Student: A lone tyrosine stands among the phenylalanines and methionines of this site on an archaeal PadR N-terminal domain-containing transcription regulator.

The target is: MRGMLSFLIMWFLSKRPMYGEEIALELEKMKGNKPTPGTIYPALKHLQNNGLVTSKKDGRNIIYSLTEKGTTTSKKAFEYFCSMFEPVFKDCIKAKNLKKM

The starting 65-residue minibinder is: SNEELERKKKRALMLAFELGGMSLAEILEEEELSEEEIEERYEKMRKVARELAETKIEILEAEMQ

Predicted starting complex, target first:
């Protein structure tokens, strides 16, 4: 899913700039399998084309970071995620009577 | 069992990533979608959010016992 990978990449980069292989390692830790270069680098390019991520050379490697637009977009996406999830979670708790005291 | 609990935690994480990706797509999406397509996207998001919520409650219940 294109959106899921883009979301995860932006979430990692919100913490600090990273090399492509660092991003791949973080994805492996979370998903249990390492994404291929043919998966992660097109996602990074897509994010760059949207003005959300920038890159620069650091020796023989490329380091990626969020742009100002990327930081703002990531925050909005996280806030939207929370707004979608919280009422659903509350309704599920109520249905299970976990709040009954 | 610990095996079942870890499986639920992994599932919850994957569902959270899926919902996060849909949230990002919502923020990035141009206004090119039909009303039907917009509603379909919201319905899918609600389904994923419900599954995530149910899975997290199961984890909570297992950890209380």
């Amino acid at each position: 899913m294109r959106g899921m990978l883009s979301f995860l990449i932006m979430w990692f980069l919100s913490k600090r700039p990273m090399y492509g292989e660092e991003i791949a390692l973080e994805l492996e830790k979370m998903k249990g399998n390492k994404p291929t270069p043919g998966t992660i680098y097109p996602a990074l390019k897509h994010l760059q084309n949207n003005g959300l991520v920038t890159s620069k050379k650091d020796g023989r490697n490329i380091i990626y970071s969020l742009t100002e637009k990327g930081t703002t977009t990531s925050k909005k996406a996280f806030e939207y995620f929370c707004s979608m999830f919280e009422p659903v979670f509350k309704d599920c708790i109520k249905a299970k009577n976990l709040k009954k005291m | 069992s610990n095996e079942e609990l870890e499986r639920k935690k992994k599932r919850a994480l994957m569902l959270a990533f899926e919902l996060g990706g849909m949230s990002l797509a919502e923020i990035l999406e141009e206004e090119e979608l039909s009303e039907e397509e917009i509603e379909e996207r919201y319905e899918k998001m609600r389904k994923v959010a419900r599954e995530l919520a149910e899975t997290k409650i199961e984890i909570l219940e297992a950890e209380m016992q």

How do they meet?

Tutor: That tyrosine, target Y80, touches both binder helices. The first helix also covers target M4, F7 and F81, while the second follows target M84, F85, V88 and F89. Every structure and outcome here is computed, with nothing measured experimentally. Each round alters the incumbent, the best design so far.

Student: The first round combines A16L, F17L and I57T. Binder A16 grazes target F81, F17 meets target M4, L8 and M30, and I57 meets target F89, C92, I93 and K96. Is this a gain or a loss for binding?

Tutor: A large predicted loss, so the starting design stays. The variant has no reliable modelled placement, leaving no contacts to interpret. Crowding at 16 or a polar threonine among hydrophobic neighbours might contribute, but the swaps cannot be separated.

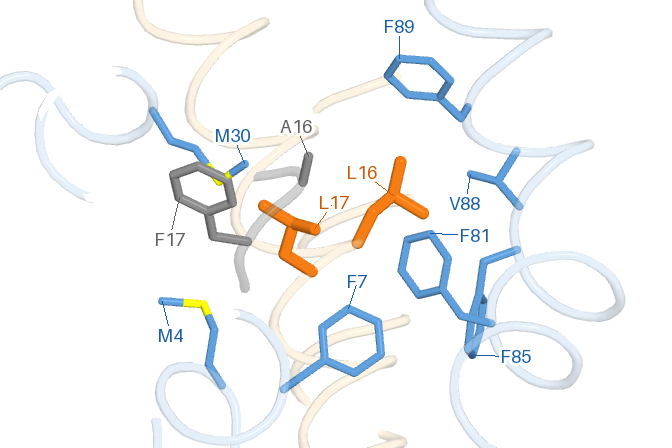
F17L and A16L near target M4, F7, M30 and F81, with old side chains gray, new ones orange and target residues blue. Each close-up shows one of several predicted models, with close polar atoms joined by dashes; a bond that most other predictions lack is treated as absent in the text.

Student: Binder Y42, on the second helix, only brushes target Y80. What's the binding outcome of Y42K?

Tutor: A large predicted improvement, making this the incumbent. The lysine lightly touches target Y80 and M84, and binder A49 picks up target F85. Such modest changes hardly explain the gain, though a flexible chain may fit beside Y80 more easily than another ring.

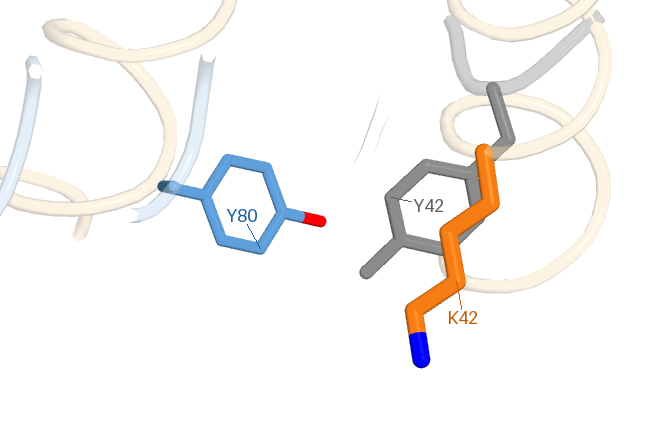
Y42K beside target Y80.

Student: Binder E26 lies against target Y80, I27 against target K76 and A77, and I57 against the target's F89 patch. Up, down or flat: how do E26L, I27A and I57V affect binding?

Tutor: Up, as modelled, and all three carry forward. Each keeps its partners, and A27 adds target Y80. Binder S23 leaves Y80 and hydrogen-bonds to the backbone of target F81. Smaller side chains may let the helices settle closer, but no single swap can take the credit.

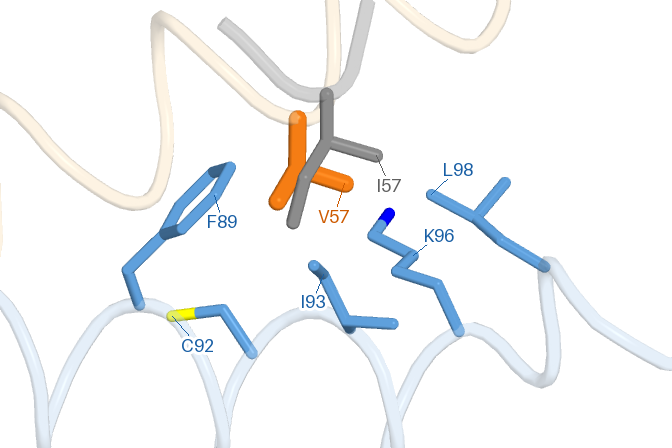
I57V among target F89, C92, I93 and K96.

Student: Binder L24 rests on target S6, F7, M10 and A77, binder L52 on target F85, and binder A53 on target F85, V88 and F89. Do L24V, L52I and A53I together strengthen, weaken or preserve binding?

Tutor: They weaken it, by this prediction, and are dropped. V24 loses target S6 and A77, I52 keeps F85, and I53 loses F89. Valine may be too short at 24, or isoleucine too bulky at 53.

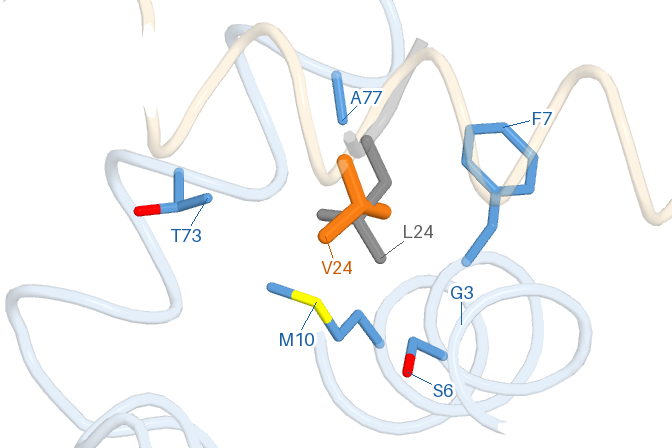
L24V near target S6, F7, M10 and A77.

Student: Binder F17, on the first helix, now touches target M4, L8, M30 and K31. How's binding affected by F17M?

Tutor: Positively, in the prediction, giving a new incumbent. Methionine keeps only target M4 and L8, so broader contact is not the explanation. Perhaps a nonaromatic hydrophobic chain fits this corner with less strain than a rigid ring.

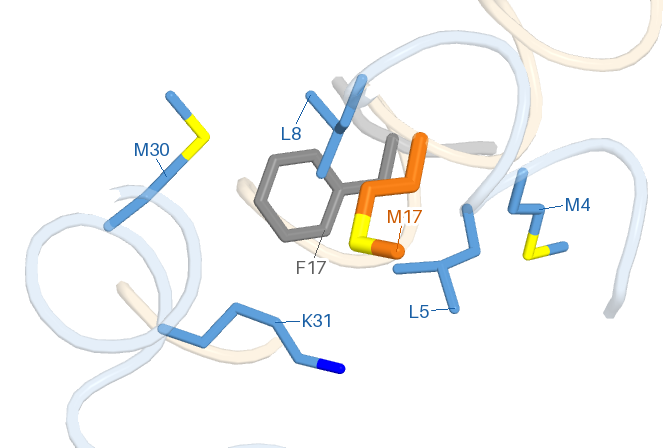
F17M near target M4, L8, M30 and K31.

Student: Binder K56 leans on target F85. Should I expect K56G to boost binding?

Tutor: No, expect a decline, so lysine stays. Glycine makes no lasting contact, and binder A53 and V57 both lose target F89. Lysine's hydrocarbon stem probably covers the F85 ring, while glycine offers no cover and may loosen the helix.

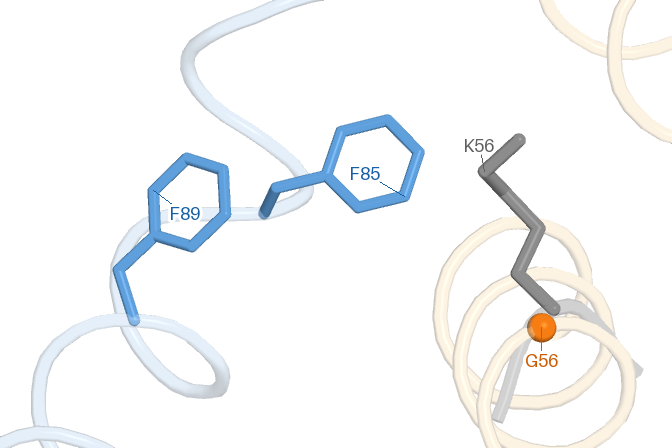
K56G beside target F85 and F89.

Student: Binder A49 sits against target M84. In your view, is A49L a gain or a loss?

Tutor: Seemingly a loss, and a large one in the model, so alanine remains. Leucine reaches target M84, F85 and V88, but binder K56 loses F85, V57 loses target F89, and L13 loses target M30. The extra bulk probably wedges the surfaces apart.

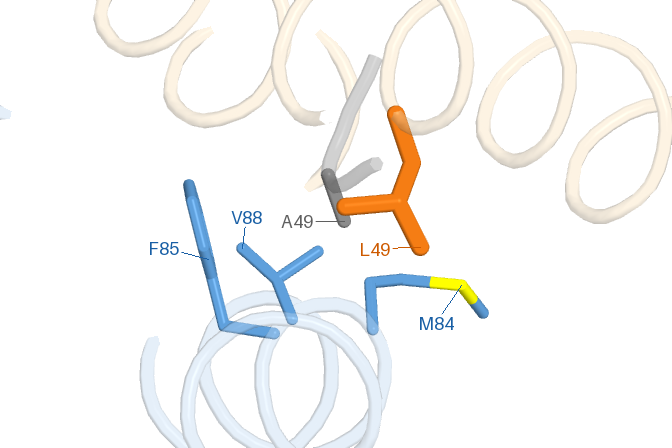
A49L among target M84, F85 and V88.

Student: Binder E43, on the second helix, has no regular partner on the target. What's the outcome of E43R?

Tutor: No meaningful shift in predicted binding, and the incumbent stands. Arginine finds no partner either, although binder K56 slips off target F85. The charge reversal presumably lies too far from the interface to matter.

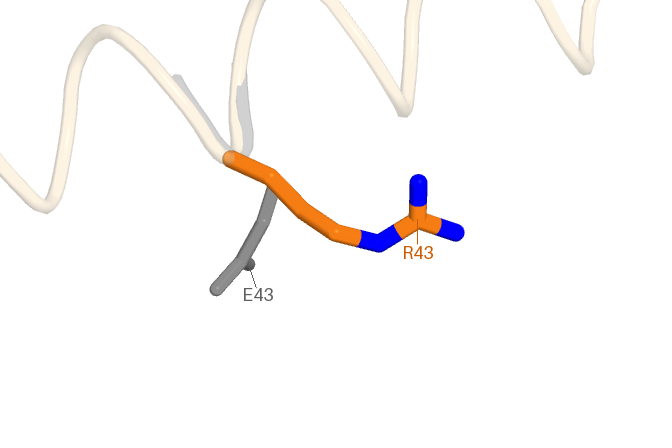
E43R, with no target residue close enough to draw.

Student: Next come E6R, M17L and L28I. Binder E6 is off the interface, M17 touches target M4 and L8, and L28 touches target T73 and the target's loop residue L52. Up, down or flat?

Tutor: Flat, as computed, so none is kept. R6 stays clear of the target, L17 retains both partners, and I28 holds only target L52. Leucine appears a reasonable substitute for methionine at 17, though opposing effects could cancel.

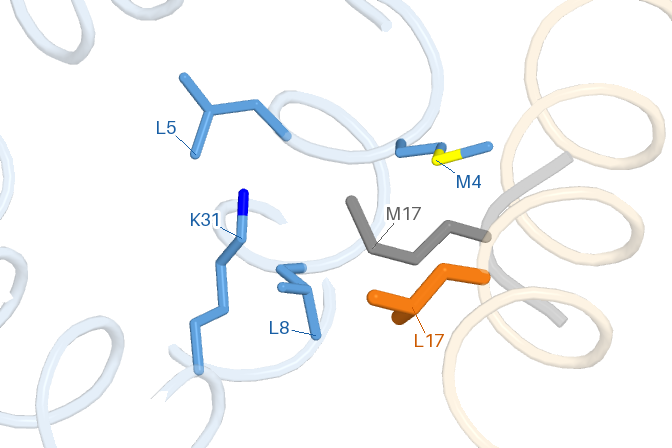
M17L near target M4, L5, L8 and K31.

Student: Binder S23 touches target A77 and hydrogen-bonds to target F81, A27 meets target K76, A77 and Y80, and V57 meets target F89, C92 and K96. What's your best estimate for S23I, A27Y and V57F together?

Tutor: Much weaker predicted binding, and the incumbent holds. I23 cannot make the hydrogen bond, Y27 loses target Y80, and binder L24 loses target F7 and A77, although F57 adds target I93. The combined bulk plausibly displaces the first helix, but the blame cannot be divided.

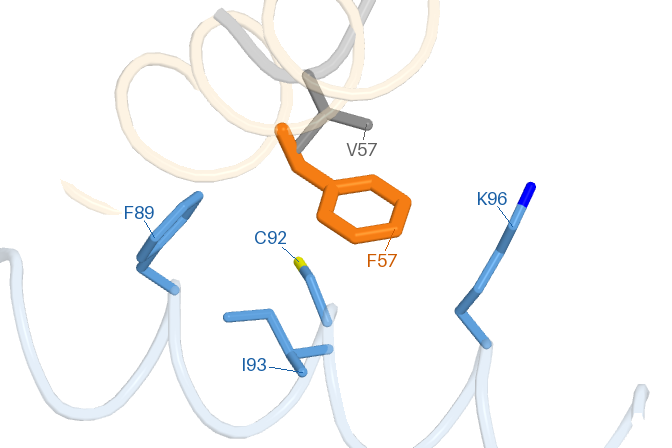
V57F among target F89, C92, I93 and K96.

Student: Binder L28 still touches target L52 and T73. How's binding affected by L28I alone?

Tutor: It isn't, really, according to the prediction, so leucine stays. Isoleucine gives up target T73, while far away binder E61 forms a salt bridge with target K96. This edge seems to accept either branching pattern.

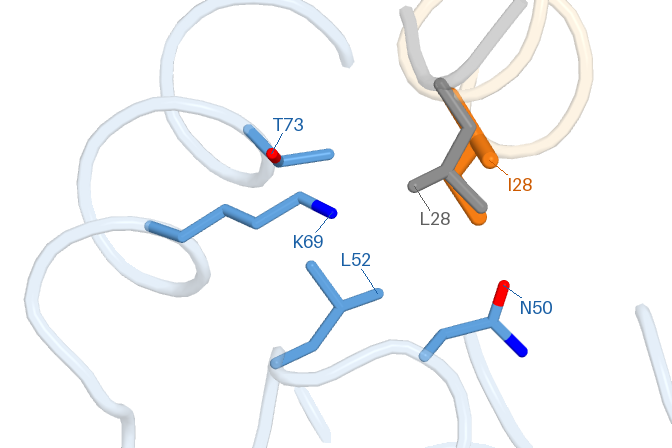
L28I near target N50, L52, K69 and T73.

Student: Binder A53 now nestles against target V88 and F89. Should I expect a boost from A53V?

Tutor: No, a decline is predicted, and alanine is retained. Valine touches target F85 and V88 but loses F89, while binder R50 and K56 lose target V88 and F85 respectively. As with the earlier isoleucine, a branched side chain may need more room than this spot offers.

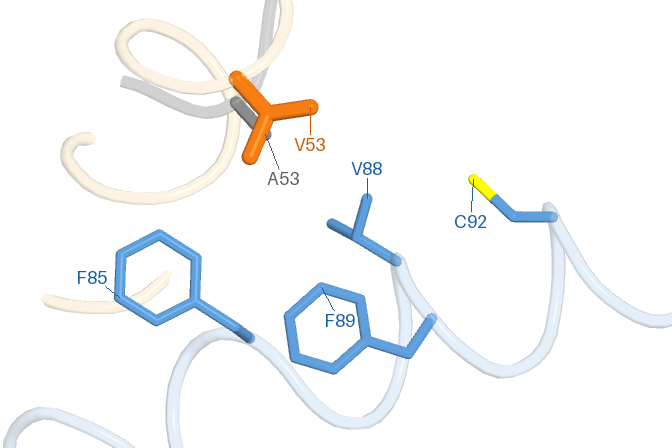
A53V among target F85, V88, F89 and C92.

Student: Binder L60, late in the second helix, rests on target F89. Would you call L60I a gain or a loss?

Tutor: Seemingly neither; a computed wash that leaves the incumbent in place. Isoleucine also rests on target F89, suggesting that either hydrophobic shape can cover this side of the ring.

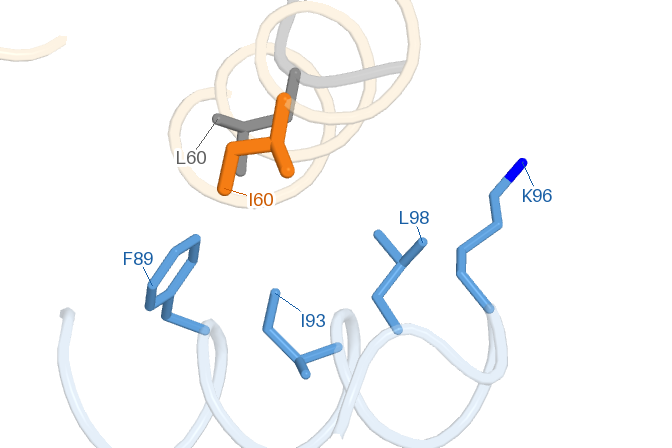
L60I near target F89, I93, K96 and L98.

Student: Binder M14 touches target M4 and K31 in the starting design, but nothing consistently in the incumbent. What's the outcome of M14V?

Tutor: No meaningful shift is predicted, so methionine stays. Valine also lacks a lasting contact, which suggests there is little to lose here.

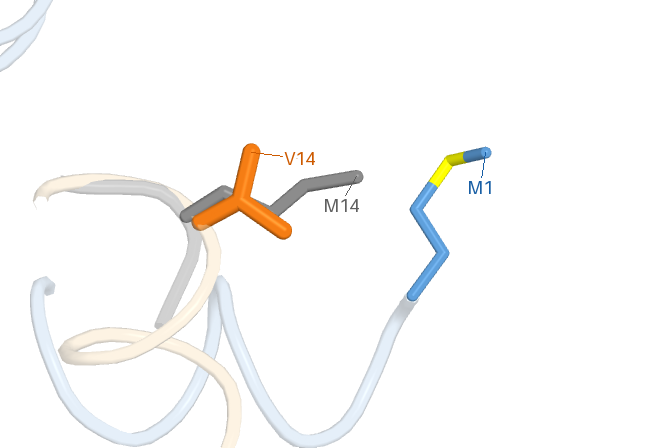
M14V near target M1.

Student: Binder M64, near the chain's end, just skims target K96. Up, down or flat for M64W?

Tutor: Flat in the model, and the swap is set aside. Tryptophan merely grazes target K100, and binder K56 loses target F85. The large ring apparently finds no pocket to fill.

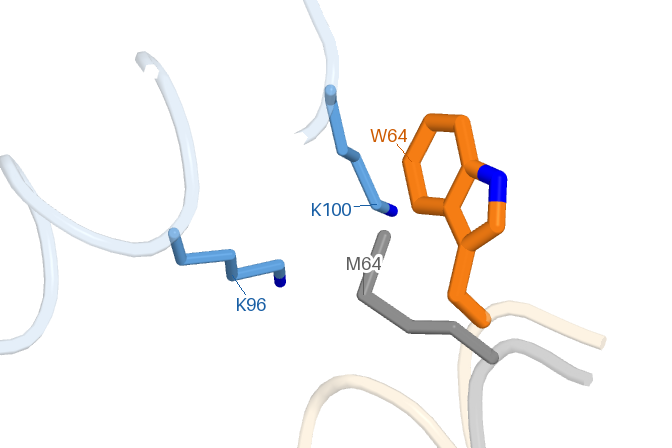
M64W near target K96 and K100.

Student: Back to binder K56, lying on target F85. Does K56L strengthen, weaken or preserve binding?

Tutor: Preserves it, by this computed estimate, so the incumbent is unchanged. Leucine touches target F85 and F89, while binder L60 loses F89. Taken with the glycine result, this suggests that the position needs a helix-friendly hydrocarbon chain more than a positive charge.

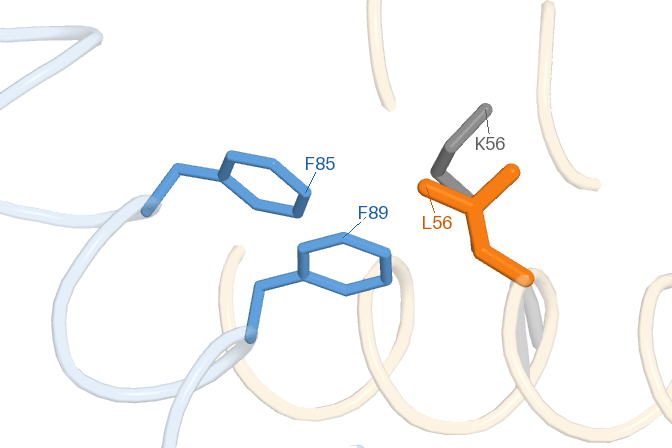
K56L beside target F85 and F89.

Student: Which design comes out best overall?

Tutor: The one carrying F17M, E26L, I27A, Y42K and I57V. It is predicted to bind far better than the start, with a confidently modelled interface.

Its sequence is: SNEELERKKKRALMLAMELGGMSLALALEEEELSEEEIEERKEKMRKVARELAETKVEILEAEMQ

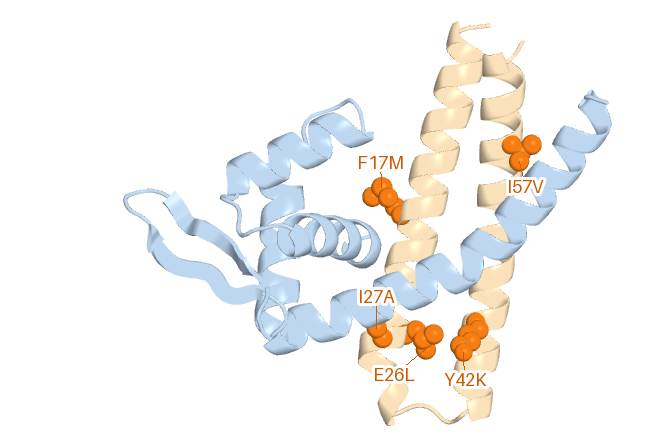
The whole final complex, with the target pale blue, the binder pale orange and side chains that differ from the start as orange spheres.

Student: So what does this target want from a binder?

Tutor: The predictions favor a close hydrophobic fit built from modest side chains. On the binder's first helix, that means methionine, or perhaps leucine, at 17 against target M4 and L8, L24 against target F7 and M10, and leucine or isoleucine at 28. Binder S23 hydrogen-bonds to the target's F81 backbone, while binder L26 and A27 flank target Y80. Support for positions 23, 24, 26 and 27 comes only from combined swaps.

On the second helix, the predictions favor lysine over tyrosine at 42, and alanine at 49 and 53, facing target M84, V88 and F89. Lysine or leucine at 56 covers target F85, while valine at 57 and leucine or isoleucine at 60 cover target F89. The swaps at binder 14, 43 and 64 make little predicted difference. What the predictions warn against is extra bulk at 49 or 53, glycine at 56, enlarging 23, 27 and 57 together, and combining A16L, F17L and I57T.